Client: The target is S-phase kinase-associated protein 1 from the melanogaster group, with this sequence: MSTTPPESKMPIFVNLQTNDGVVHTVDIRLAHQLGETICGIMRMEEGCYSFDIIPLPRINGEIMAFIIKWCTLVQDLEDNVMTRSKEIFLNLLKKDMAQPHFLLQLLKASDYLGMENFTAVGAKLLAEAINTCRNSEEICYRFNVDRD

The starting design is a 65-residue minibinder: SALKRFQSQRLLIYIANRDLPKSTVELTFRAFLEAQAEEAGEEGEEAEEEIEELIEEFMKMVAAQ

Folding the sequences together gives this model.
């Protein structure tokens, strides 16, 4: 075993494997936006030779793809960041024709990852969606909540 | 309105037990209360204190589930 201290350069890409087996390759700058869970793993492996595939058994591929798209679109915003981040989030949901239940899945994943800004934006959108419903029956129908 | 707040609380308690972490449920209810206060024209320290009291009471209900 080598006695030389690890002085490897920081990798420029990170490979994330979601529970559907898909590998998502993101640059290190975007990877730092994926929350403390990912950042913590990167710090632990920084003293190693390179980042191997980081398994994310709790995150499916559709969720990760959405998160990566959002982070890519918001990472360079300088003006009206919260408003623009929320608009981008909403537009992505509309383009994917996402069901309201998908938003709940996104928030579960973003909380697990520790993505505070993503979670805050998504929570505002969830609150707005609830506010547009007329009664509890409409809320349950929209979010596929079976509590008859 | 008070009715919509009650209905939102019931939904969020249900979701907290099944789909979302309690911290995310709290964040969502806070956003809901802040939007209602803004629509009513309520601002300042008094409005924020009321929201914090409502959040504290709500999170006790969530924890009791």
């Amino acid at each position: 075993m080598s006695t030389t201290p690890p002085e490897s350069k920081m990798p420029i890409f990170v490979n994330l494997q979601t529970n559907d087996g898909v590998v998502h390759t993101v640059d290190i700058r975007l990877a730092h936006q994926l929350g403390e869970t990912i950042c913590g793993i990167m710090r632990m492996e920084e003293g190693c030779y390179s980042f191997d595939i980081i398994p994310l058994p709790r995150i499916n591929g559709e969720i990760m793809a959405f998160i990566i798209k959002w982070c890519t679109l918001v990472q360079d915003l300088e003006d009206n960041v919260m408003t623009r981040s929320k608009e981008i989030f909403l537009n992505l949901l509309k383009k994917d024709m996402a069901q309201p239940h998908f938003l709940l899945q996104l928030l579960k994943a973003s909380d697990y990852l520790g993505m505070e800004n993503f979670t805050a934006v998504g929570a505002k959108l969830l609150a707005e969606a609830i506010n547009t419903c007329r009664n509890s029956e409409e809320i349950c129908y929209r979010f596929n909540v079976d509590r008859d | 309105s008070a009715l919509k707040r009650f209905q939102s609380q019931r939904l969020l308690i249900y979701i907290a037990n099944r789909d979302l972490p309690k911290s995310t449920v709290e964040l969502t209810f806070r956003a809901f209360l802040e939007a209602q206060a803004e629509e009513a024209g309520e601002e300042g320290e008094e409005a924020e204190e009321e929201i914090e009291e409502l959040i504290e009471e709500f999170m006790k209900m969530v924890a009791a589930q």

Where do they meet?

Consultant: Two binder helices and their connecting loop lie against a mostly helical site. The target offers nonpolar side chains, including Leu104, Leu126, Ile130 and Ile139, alongside polar ones such as Asp111, Lys124 and Asn131. Every residue we discuss numbered above 100 is the target's. All structures and outcomes here reflect a model's predictions, with nothing measured at the bench.

Client: The first round is Arg10→Gln in helix 1. What happens?

Consultant: Arg10 has no stable contact with the target, and the swap is computed to be neutral. Glutamine finds no partner either, so the start remains our working design, the one each new swap is made on and compared with.

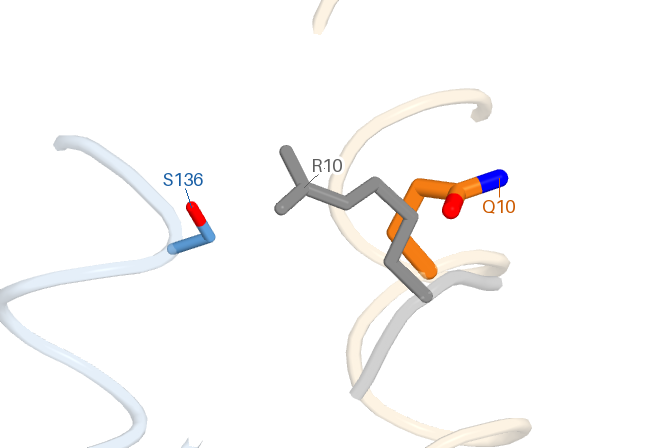
Arg10→Gln near target Ser136, with the old side chain gray, the new one orange and the target's residues blue. Dashes in these pictures mark polar contacts in a single prediction; only those that persist from model to model count as bonds in the text.

Client: What about Leu27→Met in helix 2?

Consultant: Leu27 rests against target Thr119 and Ala123. By the model, binding is about as likely as before. Methionine keeps both contacts and adds Ala120, apparently an equivalent nonpolar fit. Leucine stays.

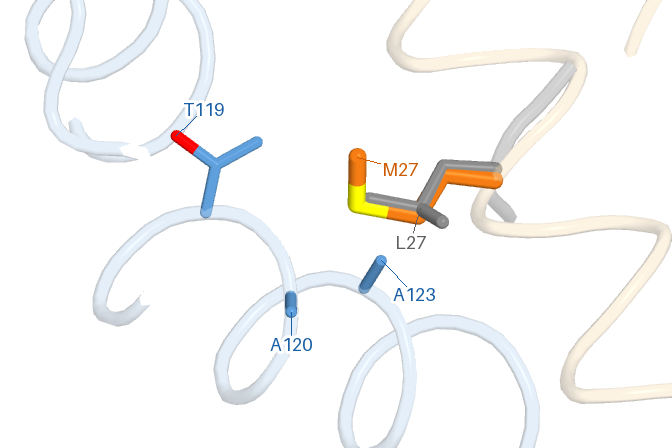
Leu27→Met beside target Thr119, Ala120 and Ala123.

Client: And Lys4→Tyr with Leu12→Tyr, both in helix 1?

Consultant: Lys4 hydrogen-bonds to the target backbone at Asn131 and Cys133, while Leu12 touches Ile130. The pair is computed to be unfavorable. Neither tyrosine holds a contact, the binder shifts, and its Leu11 loses Ile139. Either swap could be responsible.

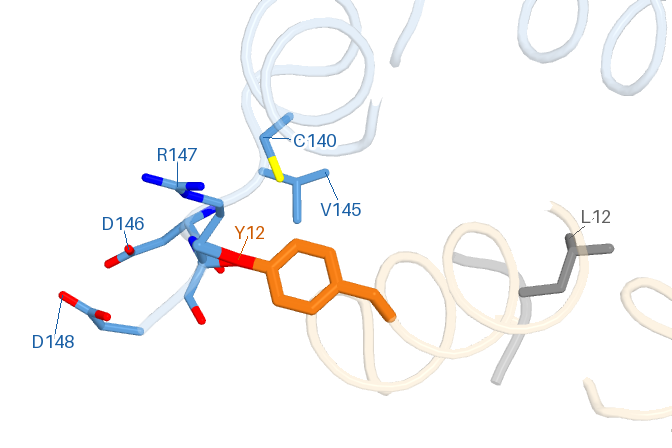
Leu12→Tyr near target Cys140, Val145 and Arg147, with the old binder overlaid on the new pose.

Client: How does Ala31→Pro fare?

Consultant: Ala31, in helix 2, sits against target Lys124. This variant is far less likely to bind, by the model, which cannot place it with confidence. Proline lacks the backbone hydrogen that helices rely on, so it probably distorts this one.

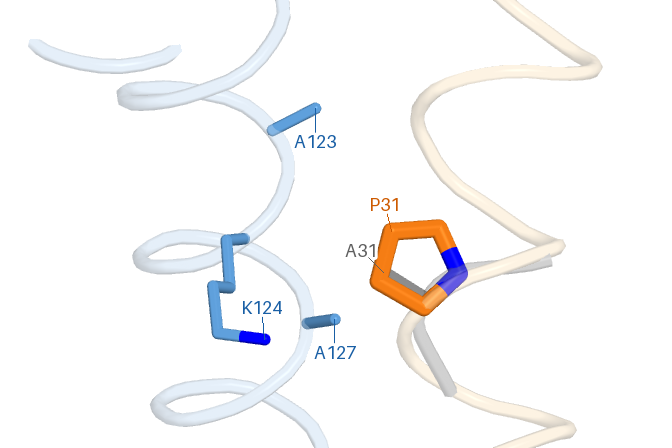
Ala31→Pro beside target Ala123, Lys124 and Ala127.

Client: What does Tyr14→Asp do?

Consultant: Tyr14, in helix 1, leans on target Val145 and Arg147. The computed outcome is essentially unchanged. Aspartate gives up both contacts, which suggests they contribute little. The working design keeps tyrosine.

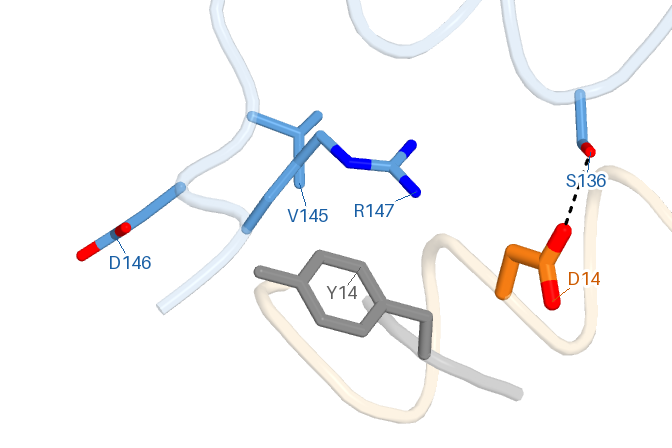
Tyr14→Asp near target Val145, Asp146 and Arg147.

Client: Suppose we pair Lys4→Leu with Ala35→Gln?

Consultant: Lys4 has those backbone hydrogen bonds, while Ala35, in helix 2, has no regular partner. Together the swaps are computed to be favorable, and both enter the working design. Leu4 touches target Asn131. Gln35 hydrogen-bonds to the backbone of Lys124 and Glu128 and lies against Ala127 and Glu128. The binder's Phe32 also gains Ile130, and its Gln36 bonds to Asn131. Glutamine's reach may help, but this round cannot separate the two swaps.

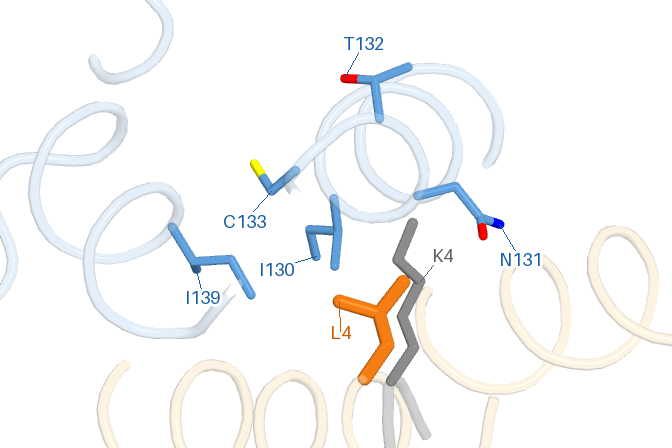
Lys4→Leu near target Ile130, Asn131 and Cys133.

Client: From there, what about Leu4→Ile with Leu11→Gln?

Consultant: Leu4 meets target Asn131, and Leu11, also in helix 1, covers Ile130 and Ile139. The model makes binding less likely. Neither replacement keeps a contact. Binder Phe32 loses Ile130 and Gln35 loses Ala127, although Glu34 gains a salt bridge to Lys124. A polar amide may suit the target's isoleucines poorly, but position 4 could matter too.

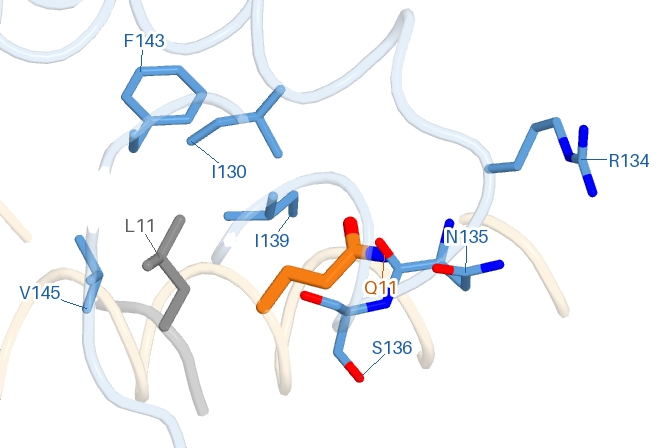
Leu11→Gln near target Ile130, Ile139 and Phe143.

Client: And Leu11→Ile with Thr28→Phe?

Consultant: Leu11 lies on those two isoleucines, and Thr28, in helix 2, on target Leu126 and Ala127. This combination is computed to be strongly unfavorable. Ile11 retains only Ile130, while Phe28 keeps threonine's partners and adds Ile130. The contacts alone hardly explain so large a drop, though the ring may crowd the site.

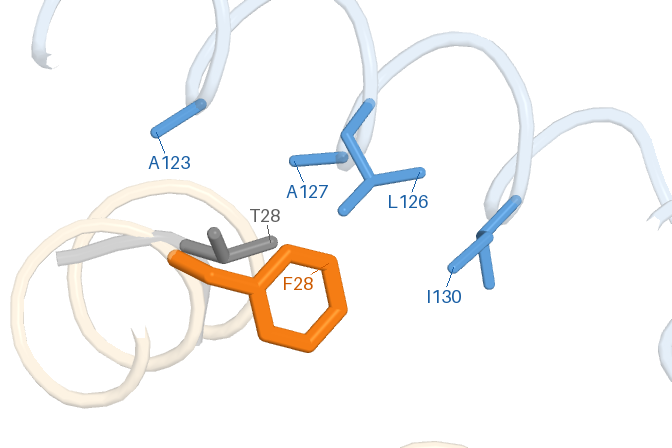
Thr28→Phe beside target Leu126, Ala127 and Ile130.

Client: What comes of Gln35→Asp?

Consultant: Gln35 bonds to the target backbone at Lys124 and Glu128. With aspartate, the design is less likely to bind, by the model. Those bonds vanish and a negative charge sits near Glu128, probably repelling it.

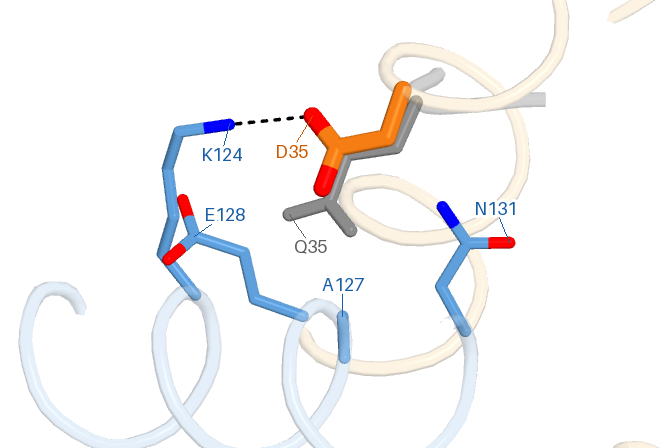
Gln35→Asp near target Lys124, Ala127 and Glu128.

Client: How about Leu27→Tyr?

Consultant: In the working design, Leu27 touches target Thr119, Ala120 and Ala123. The swap is computed to be highly unfavorable. Tyrosine loses Ala123 and the binder moves, separating its Leu11 from Ile139 and its Leu20 from Leu107. A spot that accepts leucine or methionine may lack room for a rigid ring.

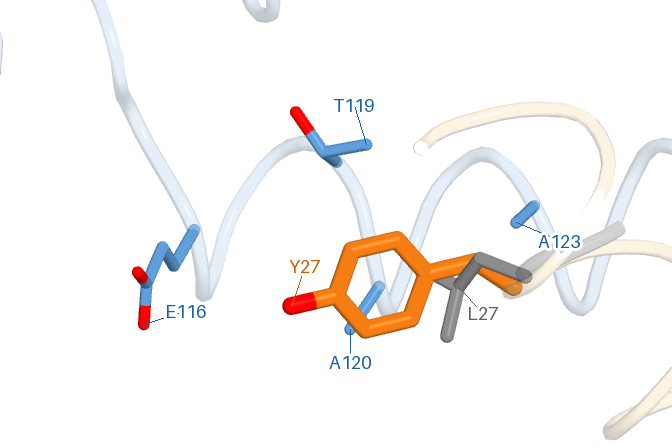
Leu27→Tyr beside target Thr119, Ala120 and Ala123.

Client: And Gln35→Ser?

Consultant: Besides its backbone bonds, Gln35 nestles against target Ala127 and Glu128. Binding becomes less likely in the model. Serine only grazes Asn131. Since uncharged serine and charged aspartate both fall short, glutamine's length seems to matter.

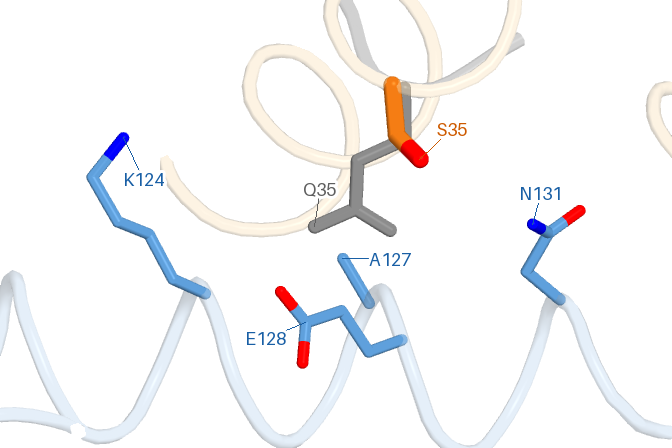
Gln35→Ser near target Lys124, Glu128 and Asn131.

Client: What does Leu11→Asn do?

Consultant: Leu11 spans target Ile130 and Ile139, and this replacement is computed to be unfavorable. Asparagine holds neither, and binder Phe32 loses Ile130. As a lone swap, it suggests that this patch prefers a nonpolar partner.

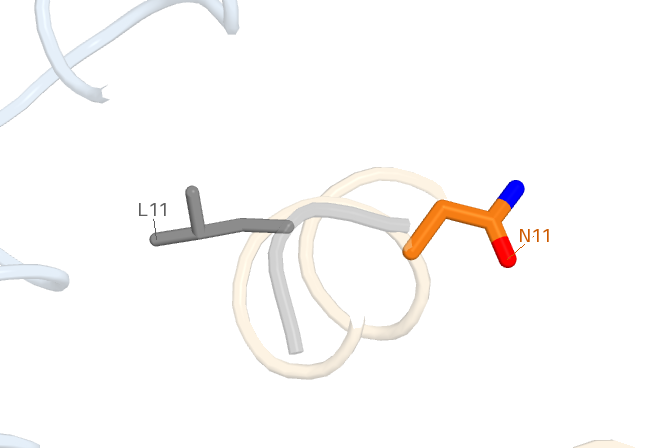
Leu11→Asn, with the old binder overlaid on the new pose and no target residue near enough to draw.

Client: What about Thr28→Trp?

Consultant: Thr28 sits against target Leu126 and Ala127. By the model, the variant is much less likely to bind, and no reliable arrangement emerges. Both rounds with a large ring here go badly, so space is probably tight.

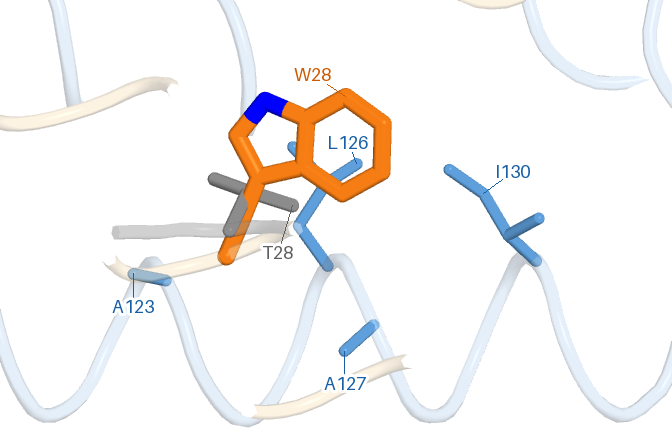
Thr28→Trp near target Leu126, Ala127 and Ile130.

Client: And Leu11→Phe?

Consultant: Leucine's partners are again target Ile130 and Ile139. The swap is computed to be favorable and joins the working design. Phenylalanine keeps both and reaches Phe143 and Val145, apparently filling more of the hydrophobic patch.

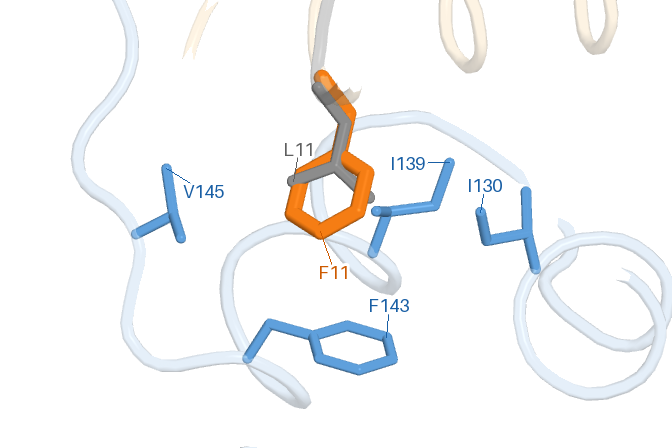
Leu11→Phe among target Ile130, Ile139, Phe143 and Val145.

Client: How do Leu4→Phe and Phe11→Tyr fare together?

Consultant: Leu4 touches target Asn131, and Phe11 occupies that patch. The model finds binding far less likely. Phe4 spreads over Asn131, Cys133, Arg134, Asn135 and Ile139, but Tyr11 loses Val145 and binder Gln7 loses Asn135. Burying a hydroxyl or adding bulk at position 4 could be costly; neither is tested alone.

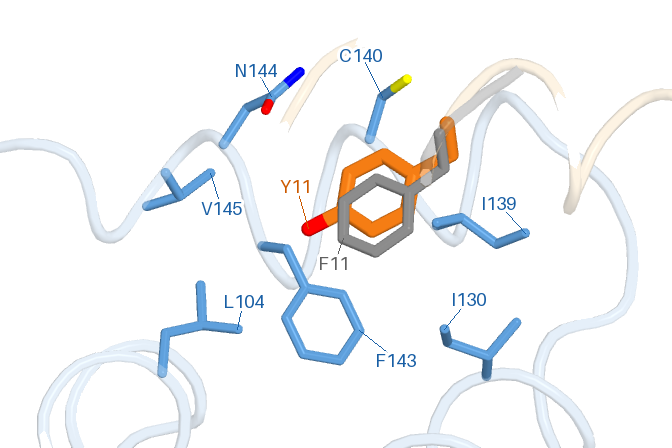
Phe11→Tyr among target Ile130, Ile139, Phe143 and Val145.

Client: What happens with Phe32→Tyr?

Consultant: Phe32, in helix 2, contacts target Ile130 and Asn131. Adding the hydroxyl is computed to be unfavorable. Tyrosine keeps both partners, yet binder Leu4 loses Asn131 and Gln7 loses Asn135, so the cost may be indirect.

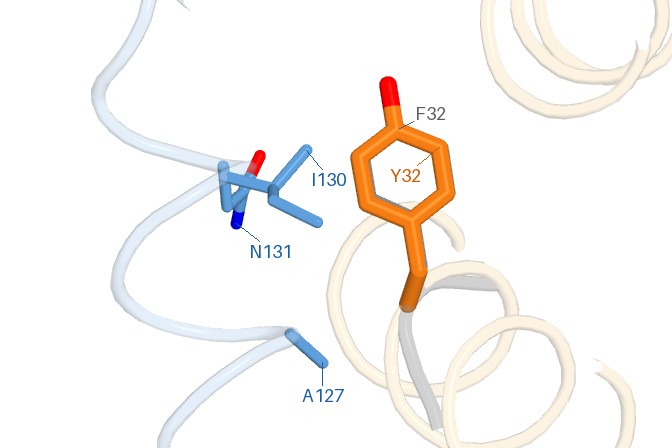
Phe32→Tyr beside target Ala127, Ile130 and Asn131.

Client: And Gln36→Met?

Consultant: Gln36 hydrogen-bonds from helix 2 to target Asn131. This design is less likely to bind, by the model. Methionine makes no lasting contact, presumably because it lacks the amide for that bond.

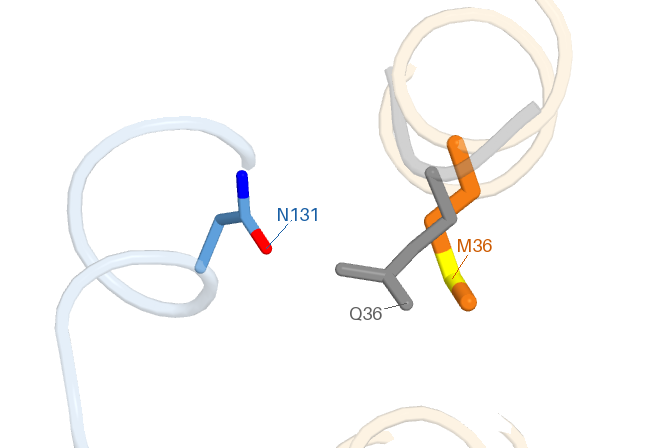
Gln36→Met near target Asn131.

Client: How about Ile15→Trp?

Consultant: Ile15, in helix 1, only brushes target Leu104 and Val145. The computed effect is strongly unfavorable. Tryptophan presses against Leu104, Leu126 and Ile130, while binder Leu20 loses Leu107. Its bulk may disturb the neighboring loop's fit despite the added contacts.

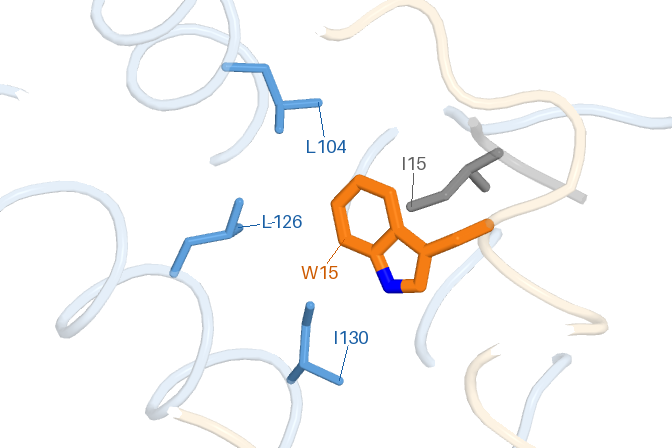
Ile15→Trp near target Leu104, Leu126 and Ile130, with the old binder overlaid on the new pose.

Client: What does Arg10→Phe do?

Consultant: Arg10 now just skims target Asp148. By the model, the variant is far more likely to bind, and it becomes the working design. Phe10 settles on Ile130 and the pose shifts. Binder Phe6 gains Ala127 and Ile130, and Arg5 bonds to the backbone of Cys133, while Leu4 leaves Asn131 and Gln7 leaves Asn135 and Ser136. Glutamine here makes no difference, so the nonpolar ring may be drawing another face of helix 1 onto the target.

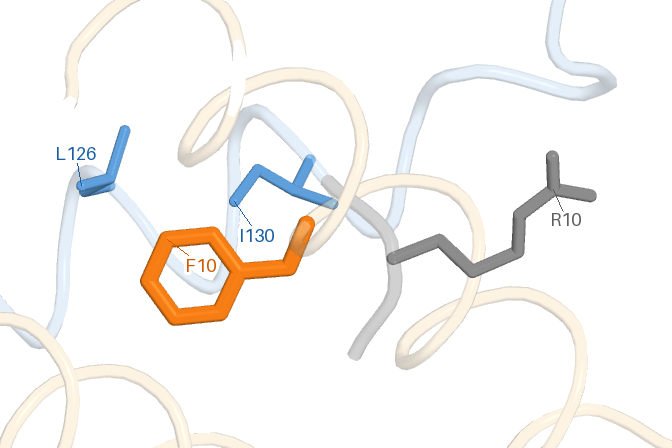
Arg10→Phe near target Leu126 and Ile130, with the old binder overlaid on the new pose.

Client: Which design is best overall?

Consultant: The one carrying Lys4→Leu, Arg10→Phe, Leu11→Phe and Ala35→Gln. It has a confidently predicted interface and is computed to be far more likely to bind than the start. Its sequence is: SALLRFQSQFFLIYIANRDLPKSTVELTFRAFLEQQAEEAGEEGEEAEEEIEELIEEFMKMVAAQ

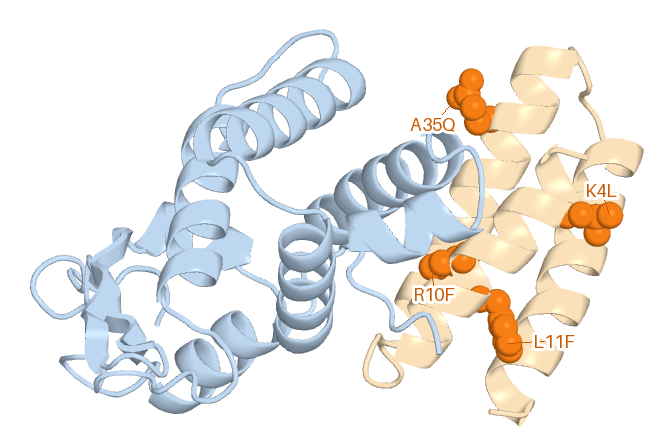
The whole final complex, with the target pale blue, the binder pale orange and side chains that differ from the start as orange spheres.

Client: So what does this target want from a binder?

Consultant: The predictions favor nonpolar cover around target Ile130, supplied by binder Phe6, Phe10 and Ile13, with Ile13 also reaching Leu104, Ile139 and Phe143. Polar links flank this core: binder Arg5 and Gln9 bond to the backbone around Cys133, Asp19 pairs with Lys108, and Ser23 bonds to Asp111. Along helix 2, they favor compact Thr28 and Ala31, and phenylalanine over tyrosine at 32.

Before the pose shifts, they also favor phenylalanine at 11, leucine or methionine at 27, and glutamine at 35 and 36. None of these is among the final design's main contacts, so those preferences may depend on the pose.

They disfavor proline at 31, large rings at 15, 27 and 28, polar side chains at 11, and aspartate or serine at 35. Extra contacts seem to help only where the site has room for them.